# Substitutions in a minibinder against a DUF3833 protein

A phenylalanine in a loop, flanked by a valine and an arginine, is the landmark of this largely hydrophobic site. The target is a bacterial DUF3833 domain-containing protein, and the binder is a 63-residue minibinder. All structures and binding effects described here are computed, and none is an experimental measurement.

Target: MRVRSEQVSRVKSILKWLRFALLTAAMVACSLATAQTPVEFTPSAGFGGESTGLGTLKFVFRAPRAFQVTSHGAEQGDGTFRLDQTITFAGEPPQSRFWIMTRTAPHRYAATLSDAAGPVEATVSGSRLSLRYRVKGPVYMHQELVLSADGRTIDNVGVVRLLGVPIGRLQETITRKAPAVASDDPADPGR

Starting binder: MTDEEKMEPAEEIAAIVRAAAKRGDDSPAVRAALRELFELLEDYLGDDFFDNFMTGRPSRRRR

Structure prediction before any mutation:
């Protein structure tokens, strides 16, 4: 018999997720007020080269699941950007997916994800990338990714919704590996 | 009978849960409504939907 291990703590997670969505909106508003940050979240600026993400996926009534993502992103010769991801949940075999992004306007991208059930809406506002897509049936994902000022980390927060109801949360921190780029600027010590 | 009639209970439950969320209501009735919505999702999307989320693996065969 599937046991009644229903614990009251699961219900409180639902409320935390709703407050989380409100906190996310507030953080976005604060970012807009910050002004003049030079780093824009273009695909290359955020995902070019190699990166590793660590995160947690939590659905209502389910235990949280930790995951790792290894990623490789590159401009293609045809003006598109491709991001390949290998996602590994704890205790599971790795699985792969990929994104294709093409700039269609200064702050907008046409995007696809191999896992999505339709196009990905991708918009950039300064250091913030917003992604929205259908996962399957009436289930949607909304992710907000914020690129750090030094361009080396990305905080990714996602909410999974069923008919507008938050049913899942994703939280991930992505760290870009420094490429072996030969710097012509050896820390210009002249000053 | 239409596909829209099959989704009508889920949309009604979702509306209740959304309204409760705006008010910070976590009563037992709201929890029960959310569980019903979750169970409707599993019936519609397959019982392994959550296990396969973000993996790209297809749902199990039909039943």
């Amino acid at each position: 018999m599937r046991v009644r291990s229903e614990q009251v703590s699961r219900v409180k997670s639902i409320l935390k997720w709703l407050r989380f969505a409100l906190l996310t909106a507030a953080m976005v508003a604060c970012s807009l007020a910050t002004a003049q940050t030079p780093v824009e979240f273009t695909p290359s600026a955020g995902f070019g080269g190699e990166s590793t993400g660590l995160g947690t996926l939590k659905f209502v009534f389910r235990a949280p699941r930790a995951f790792q993502v290894t990623s490789h992103g590159a401009e293609q010769g045809d003006g598109t950007f491709r991001l390949d991801q290998t996602i590994t949940f704890a205790g599971e075999p790795p699985q792969s997916r990929f994104w294709i992004m093409t700039r269609t306007a200064p702050h907008r991208y046409a995007a696809t994800l191999s896992d999505a059930a339709g196009p990905v809406e991708a918009t950039v506002s300064g250091s913030r990338l917003s992604l929205r897509y259908r996962v399957k049936g009436p289930v949607y994902m909304h992710q907000e990714l914020v690129l750090s000022a030094d361009g080396r980390t990305i905080d990714n927060v996602g909410v999974v919704r069923l008919l507008g109801v938050p049913i899942g949360r994703l939280q991930e921190t992505i760290t870009r590996k420094a490429p072996a780029v030969a710097s012509d600027d050896p820390a210009d010590p002249g000053r | 009978m239409t596909d829209e009639e099959k989704m009508e209970p889920a949309e009604e439950i979702a509306a209740i849960v959304r309204a409760a969320a705006k008010r910070g209501d976590d009563s037992p009735a709201v929890r029960a409504a959310l569980r019903e919505l979750f169970e409707l999702l599993e019936d519609y999307l397959g019982d392994d939907f959550f296990d396969n989320f973000m993996t790209g693996r297809p749902s199990r065969r039909r039943r």

That phenylalanine, target F61, lies against the binder's second helix. The first helix covers target L163 through V165, while a loop following the helices lays binder F53 and M54 across hydrophobic strands. Each variant is compared with its parent, the best design up to that point.

## Variant 1: F53L

F53L is predicted to impair binding. In the binder's loop, phenylalanine reaches target L57, F59, V135, M141 and V160. Leucine loses L57 and M141, although binder M54 picks up L57. The smaller side chain probably fills this hydrophobic patch less well, and the parent keeps F53.

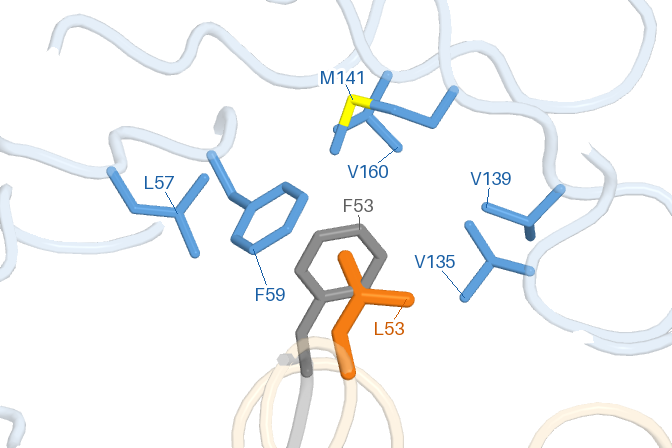
F53L beside target L57, F59, V135, M141 and V160, with the old side chain in gray, the new one in orange and target residues in blue. Dashes in these pictures mark polar contacts in a single prediction; some don't hold up in repeat predictions, and the text doesn't count them.

## Variant 2: G56H

G56H leaves predicted binding about the same. The loop glycine grazes target D115, whereas histidine grazes target Q95. Exchanging one marginal contact for another seems to offer little, and the parent stands.

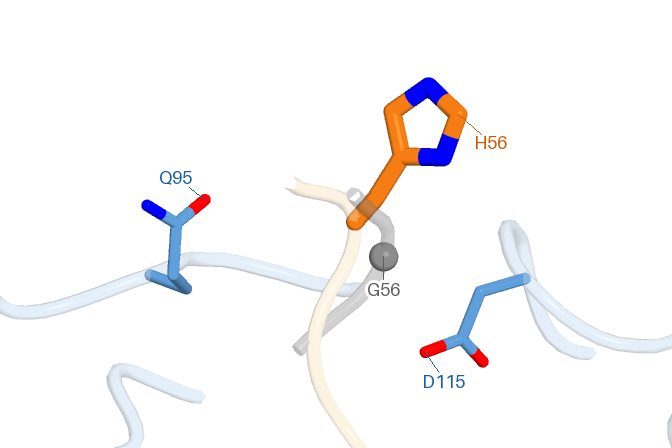
G56H with target Q95 and D115.

## Variant 3: D26N+G56S

Together, D26N+G56S are computed to be neutral. Binder position 26, between the helices, has no lasting contact with the target as either residue. Serine 56 brushes target Q95 and S96 as well as D115, apparently too lightly to matter. Neither substitution is kept.

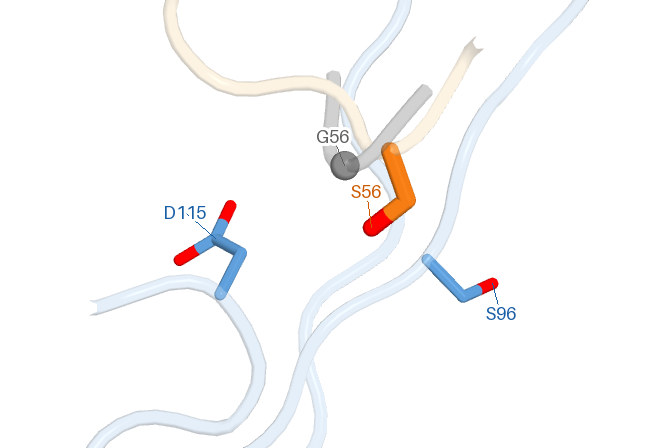
G56S near target S96 and D115.

## Variant 4: F50L

The predicted effect of F50L is positive. Both residues at this loop position rest against target F59 and R62. With leucine, a backbone hydrogen bond to target R65 disappears, as does the contact between binder T55 and target Q95. Leucine may fit the space more comfortably, but the contacts do not explain the gain. This variant becomes the parent.

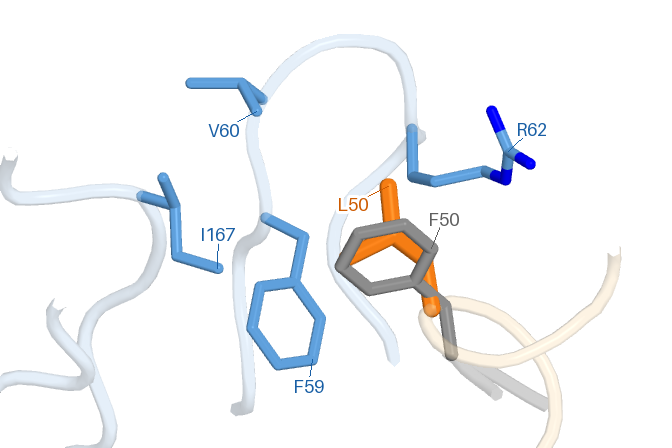
F50L among target F59, V60, R62 and I167.

## Variant 5: A10M

A10M is predicted to improve binding and is carried forward. In the first helix, alanine only skims target L163, and methionine skims both L163 and P138.

More happens elsewhere. Binder L37 gains target V165, binder L41 gains target V139, and binder E42 forms a salt bridge with target R62. Meanwhile, binder R18 and F38 lose target V165 and L162 respectively, and binder L45 loses its backbone hydrogen bond to target K136. The benefit may therefore come from how the helices settle on the target.

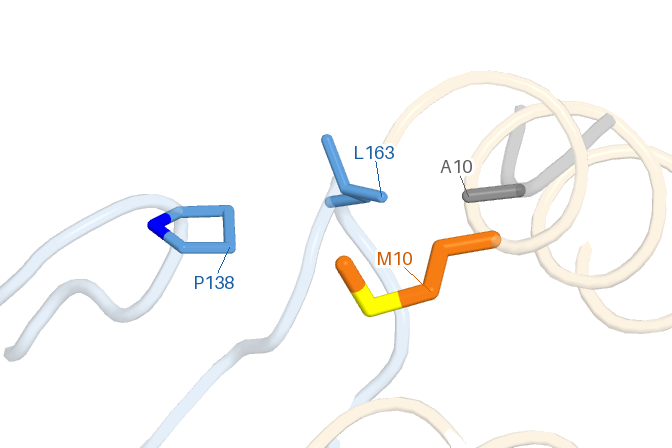
A10M beside target P138 and L163.

## Variant 6: P9R+F38V

The pair P9R+F38V is computed to be favorable and becomes the parent. Binder position 9 makes no persistent target contact before or after, but proline disrupts helical hydrogen bonding, so arginine may steady the first helix. In the second helix, F38 contacts target V60, F61 and I167, while valine retains only F61. Neither substitution is tested alone, so neither can take the credit.

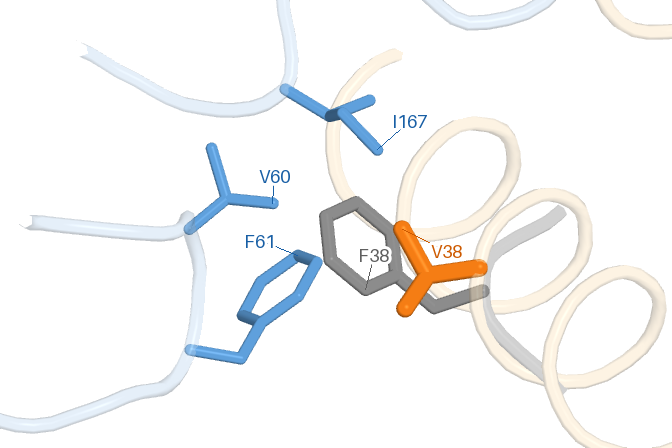
F38V with target V60, F61 and I167.

## Variant 7: E11M

Predicted binding hardly changes with E11M. Glutamate and methionine both lie against target L163 from the first helix. The nonpolar part of glutamate may already supply enough surface, and E11 stays.

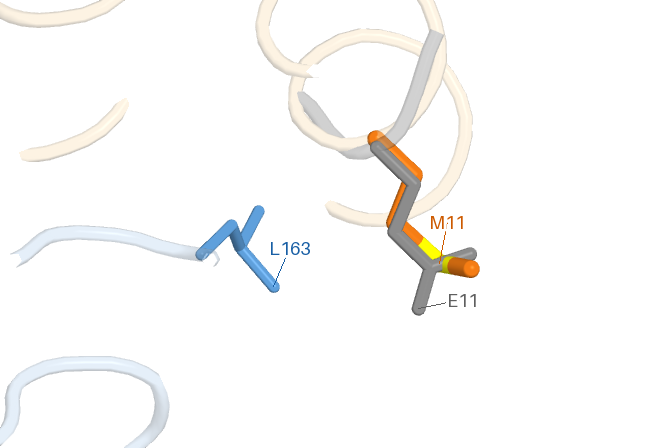
E11M next to target L163.

## Variant 8: L45Y+M54T

For L45Y+M54T, the predicted effect is negative. In the second helix, tyrosine keeps leucine's contact with target K136 and adds P138. In the loop, methionine reaches target I87, F89 and L170, but threonine reaches only F89. Binder M7, Y44 and T55 also lose target L163, P138 and F89 respectively.

A short, polar threonine plausibly suits the hydrophobic strands poorly, though the bulky tyrosine could also displace its neighbors. Both substitutions are dropped.

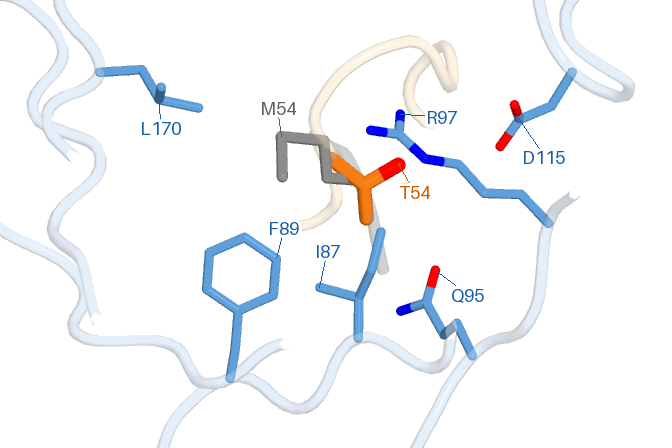
M54T with target residues including I87, F89 and L170.

## Variant 9: R31F

R31F is computed to make little difference. Arginine in the second helix already leans on target F61, and phenylalanine does the same. An aromatic partner brings no evident advantage here, so the parent retains R31.

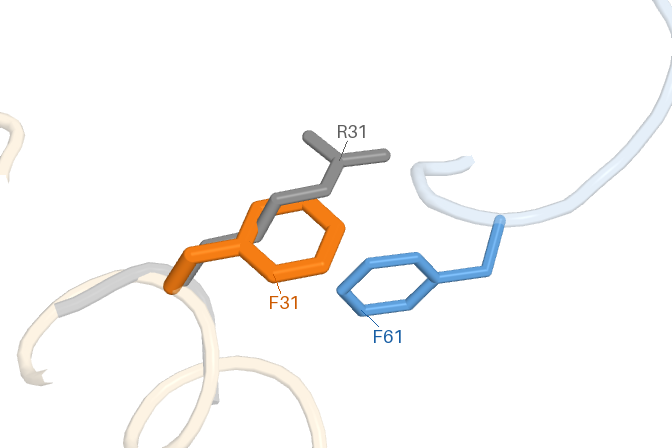
R31F beside target F61.

## Variant 10: G56H

On the current parent, G56H again has a neutral predicted effect. Where glycine only brushes target Q95, histidine now lies against target S96 and R97 and hydrogen-bonds to D115 and the S96 backbone. Binder T55 also gains target Q95. The cost of stripping water from these polar groups may offset the new bonds. Glycine remains.

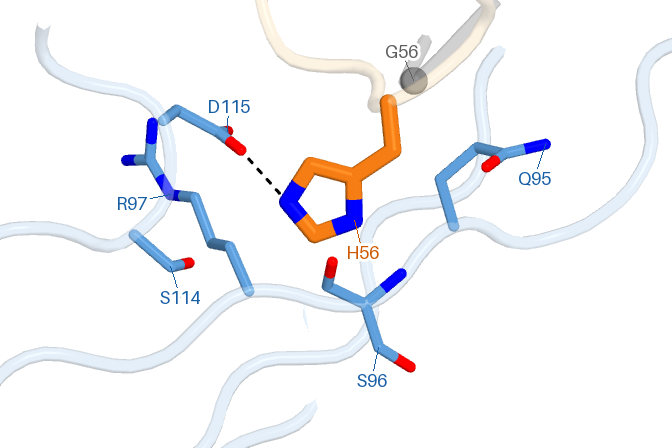
G56H among target Q95, S96, R97 and D115.

## Variant 11: R35S

R35S is predicted neither to improve nor to impair binding appreciably. Serine preserves this second-helix position's contact with target F61, while binder L34 loses target V60. The long, charged side chain appears dispensable, but the parent is unchanged.

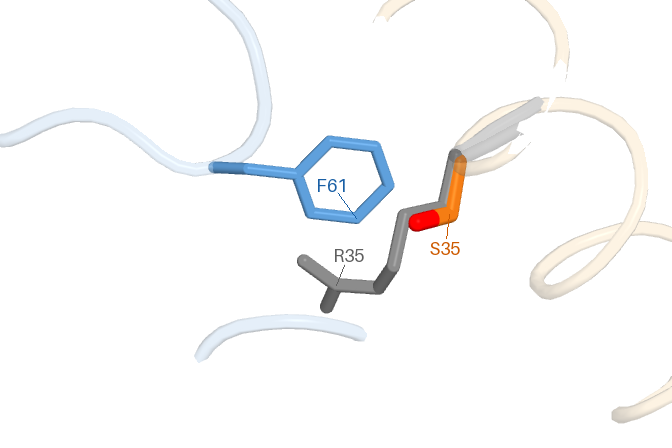
R35S near target F61, with the old binder overlaid on the new pose.

## Variant 12: R35E+D51F

R35E+D51F comes out about level with the parent in predicted binding. Glutamate 35 still contacts target F61. In the loop, replacing D51 trades a salt bridge with target R62 for packing against R65 and E92, while the backbone hydrogen bond to R65 survives.

Binder D47 gains a salt bridge to target K136, and binder L41 and F49 gain target P138 and V135 respectively. Gains and losses may cancel, and the pair is not kept.

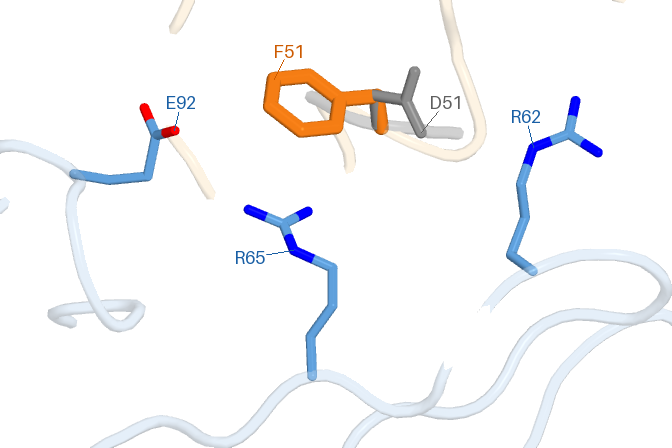
D51F with target R62, R65 and E92.

## Variant 13: M7L

The computed effect of M7L is negligible. Methionine in the first helix spans target P138 and L163, whereas leucine reaches only P138. Other binder residues cover L163, which may explain the tolerance. M7 stays.

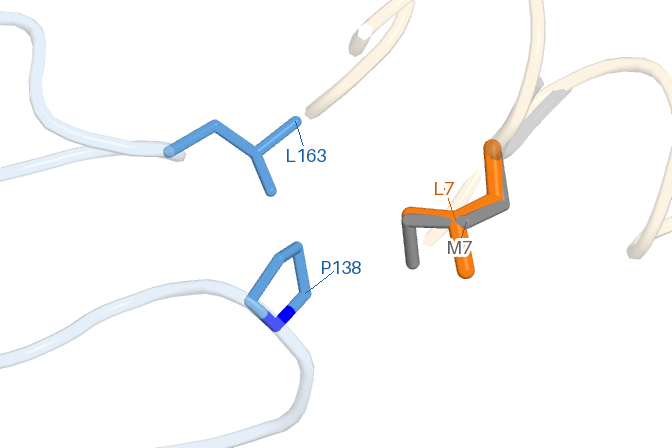
M7L near target P138 and L163.

## Variant 14: V38I

V38I leaves predicted binding essentially unchanged. Isoleucine keeps target F61 and recovers V60 and I167, which phenylalanine also reaches from this position. Those extra contacts seem to add little, consistent with their loss being tolerated in P9R+F38V. The parent keeps valine.

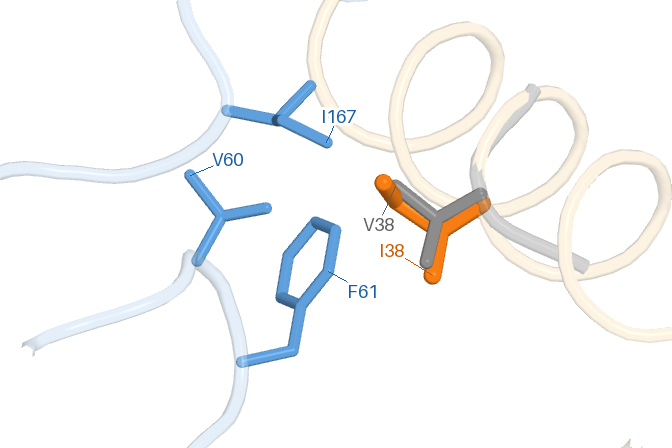
V38I beside target V60, F61 and I167.

## Variant 15: M10V+A14M

M10V+A14M is computed to be strongly unfavorable. Valine 10, like methionine, only grazes target L163. Alanine 14 sits against L163, and methionine there extends to target V165 as well. However, binder M7 loses target P138 and L163, and binder E11 also loses L163.

Bulk at position 14 may lever the first helix away, or the β-branched valine may weaken that helix. The pair cannot separate these explanations, and it is discarded.

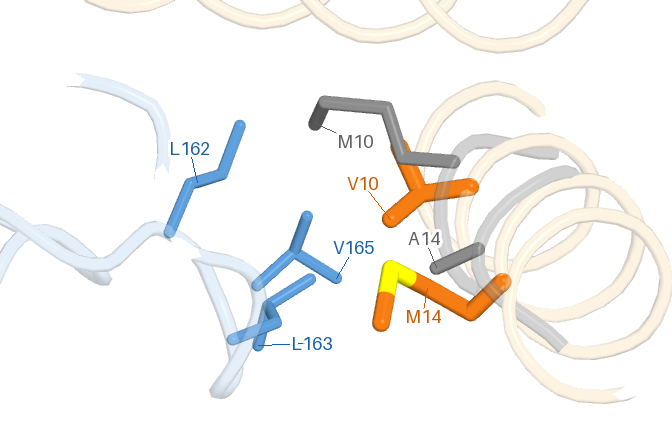
M10V+A14M with target L162, L163 and V165, with the old binder overlaid on the new pose.

## Variant 16: G56Q

With G56Q, the predicted effect is neutral. Glycine's faint contact with target Q95 gives way to a hydrogen bond from glutamine to the backbone of target S96. As with histidine and serine, polar contact at this edge appears to earn little, and the substitution is not retained.

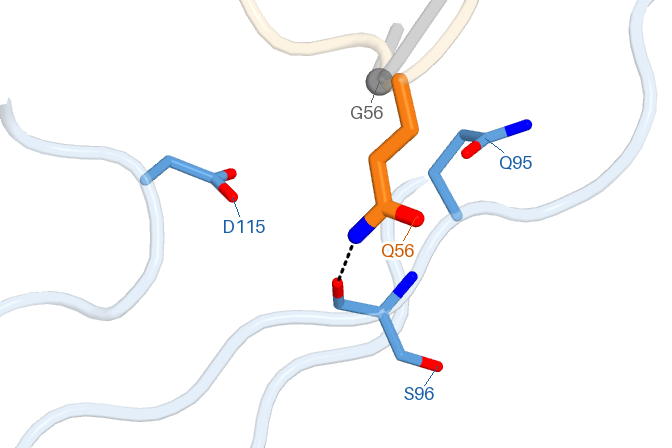
G56Q near target Q95, S96 and D115, with the old binder overlaid on the new pose.

## The final design

The best design carries P9R+A10M+F38V+F50L. It is predicted to bind far better than the start, and its interface is modelled with confidence.

Final binder: MTDEEKMERMEEIAAIVRAAAKRGDDSPAVRAALRELVELLEDYLGDDFLDNFMTGRPSRRRR

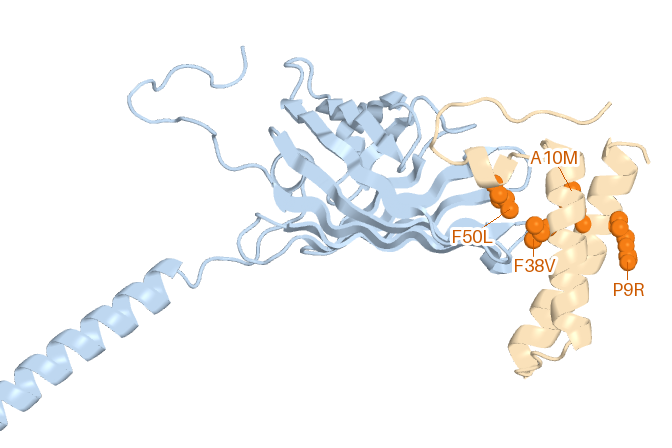
The final complex, with the target in pale blue, the binder in pale orange and the side chains that differ from the start as orange spheres.

## What this target wants from a binder

The predictions favor hydrophobic coverage of the target's strands by the binder's loop. Phenylalanine is preferred to leucine at position 53, but leucine is preferred at 50. A long, nonpolar residue also seems to suit position 54, though that evidence comes from a pair.

In the first helix, the favored arrangement has methionine at 10 and a small alanine at 14, beside target L163. In the second, binder L34, L37 and L41 provide nonpolar contact with target F61, L162 and their neighbors, although these three positions are untested. Arginine 9 and valine 38 are favored together, and isoleucine serves about equally at 38. Binder positions 7, 11, 31, 35, 51 and 56 tolerate the substitutions tried.

The predictions argue against shrinking F53 and against L45Y+M54T, and most strongly against M10V+A14M. They give little reason to pursue extra hydrogen bonds around target S96 and D115, where added contacts leave expected binding about the same.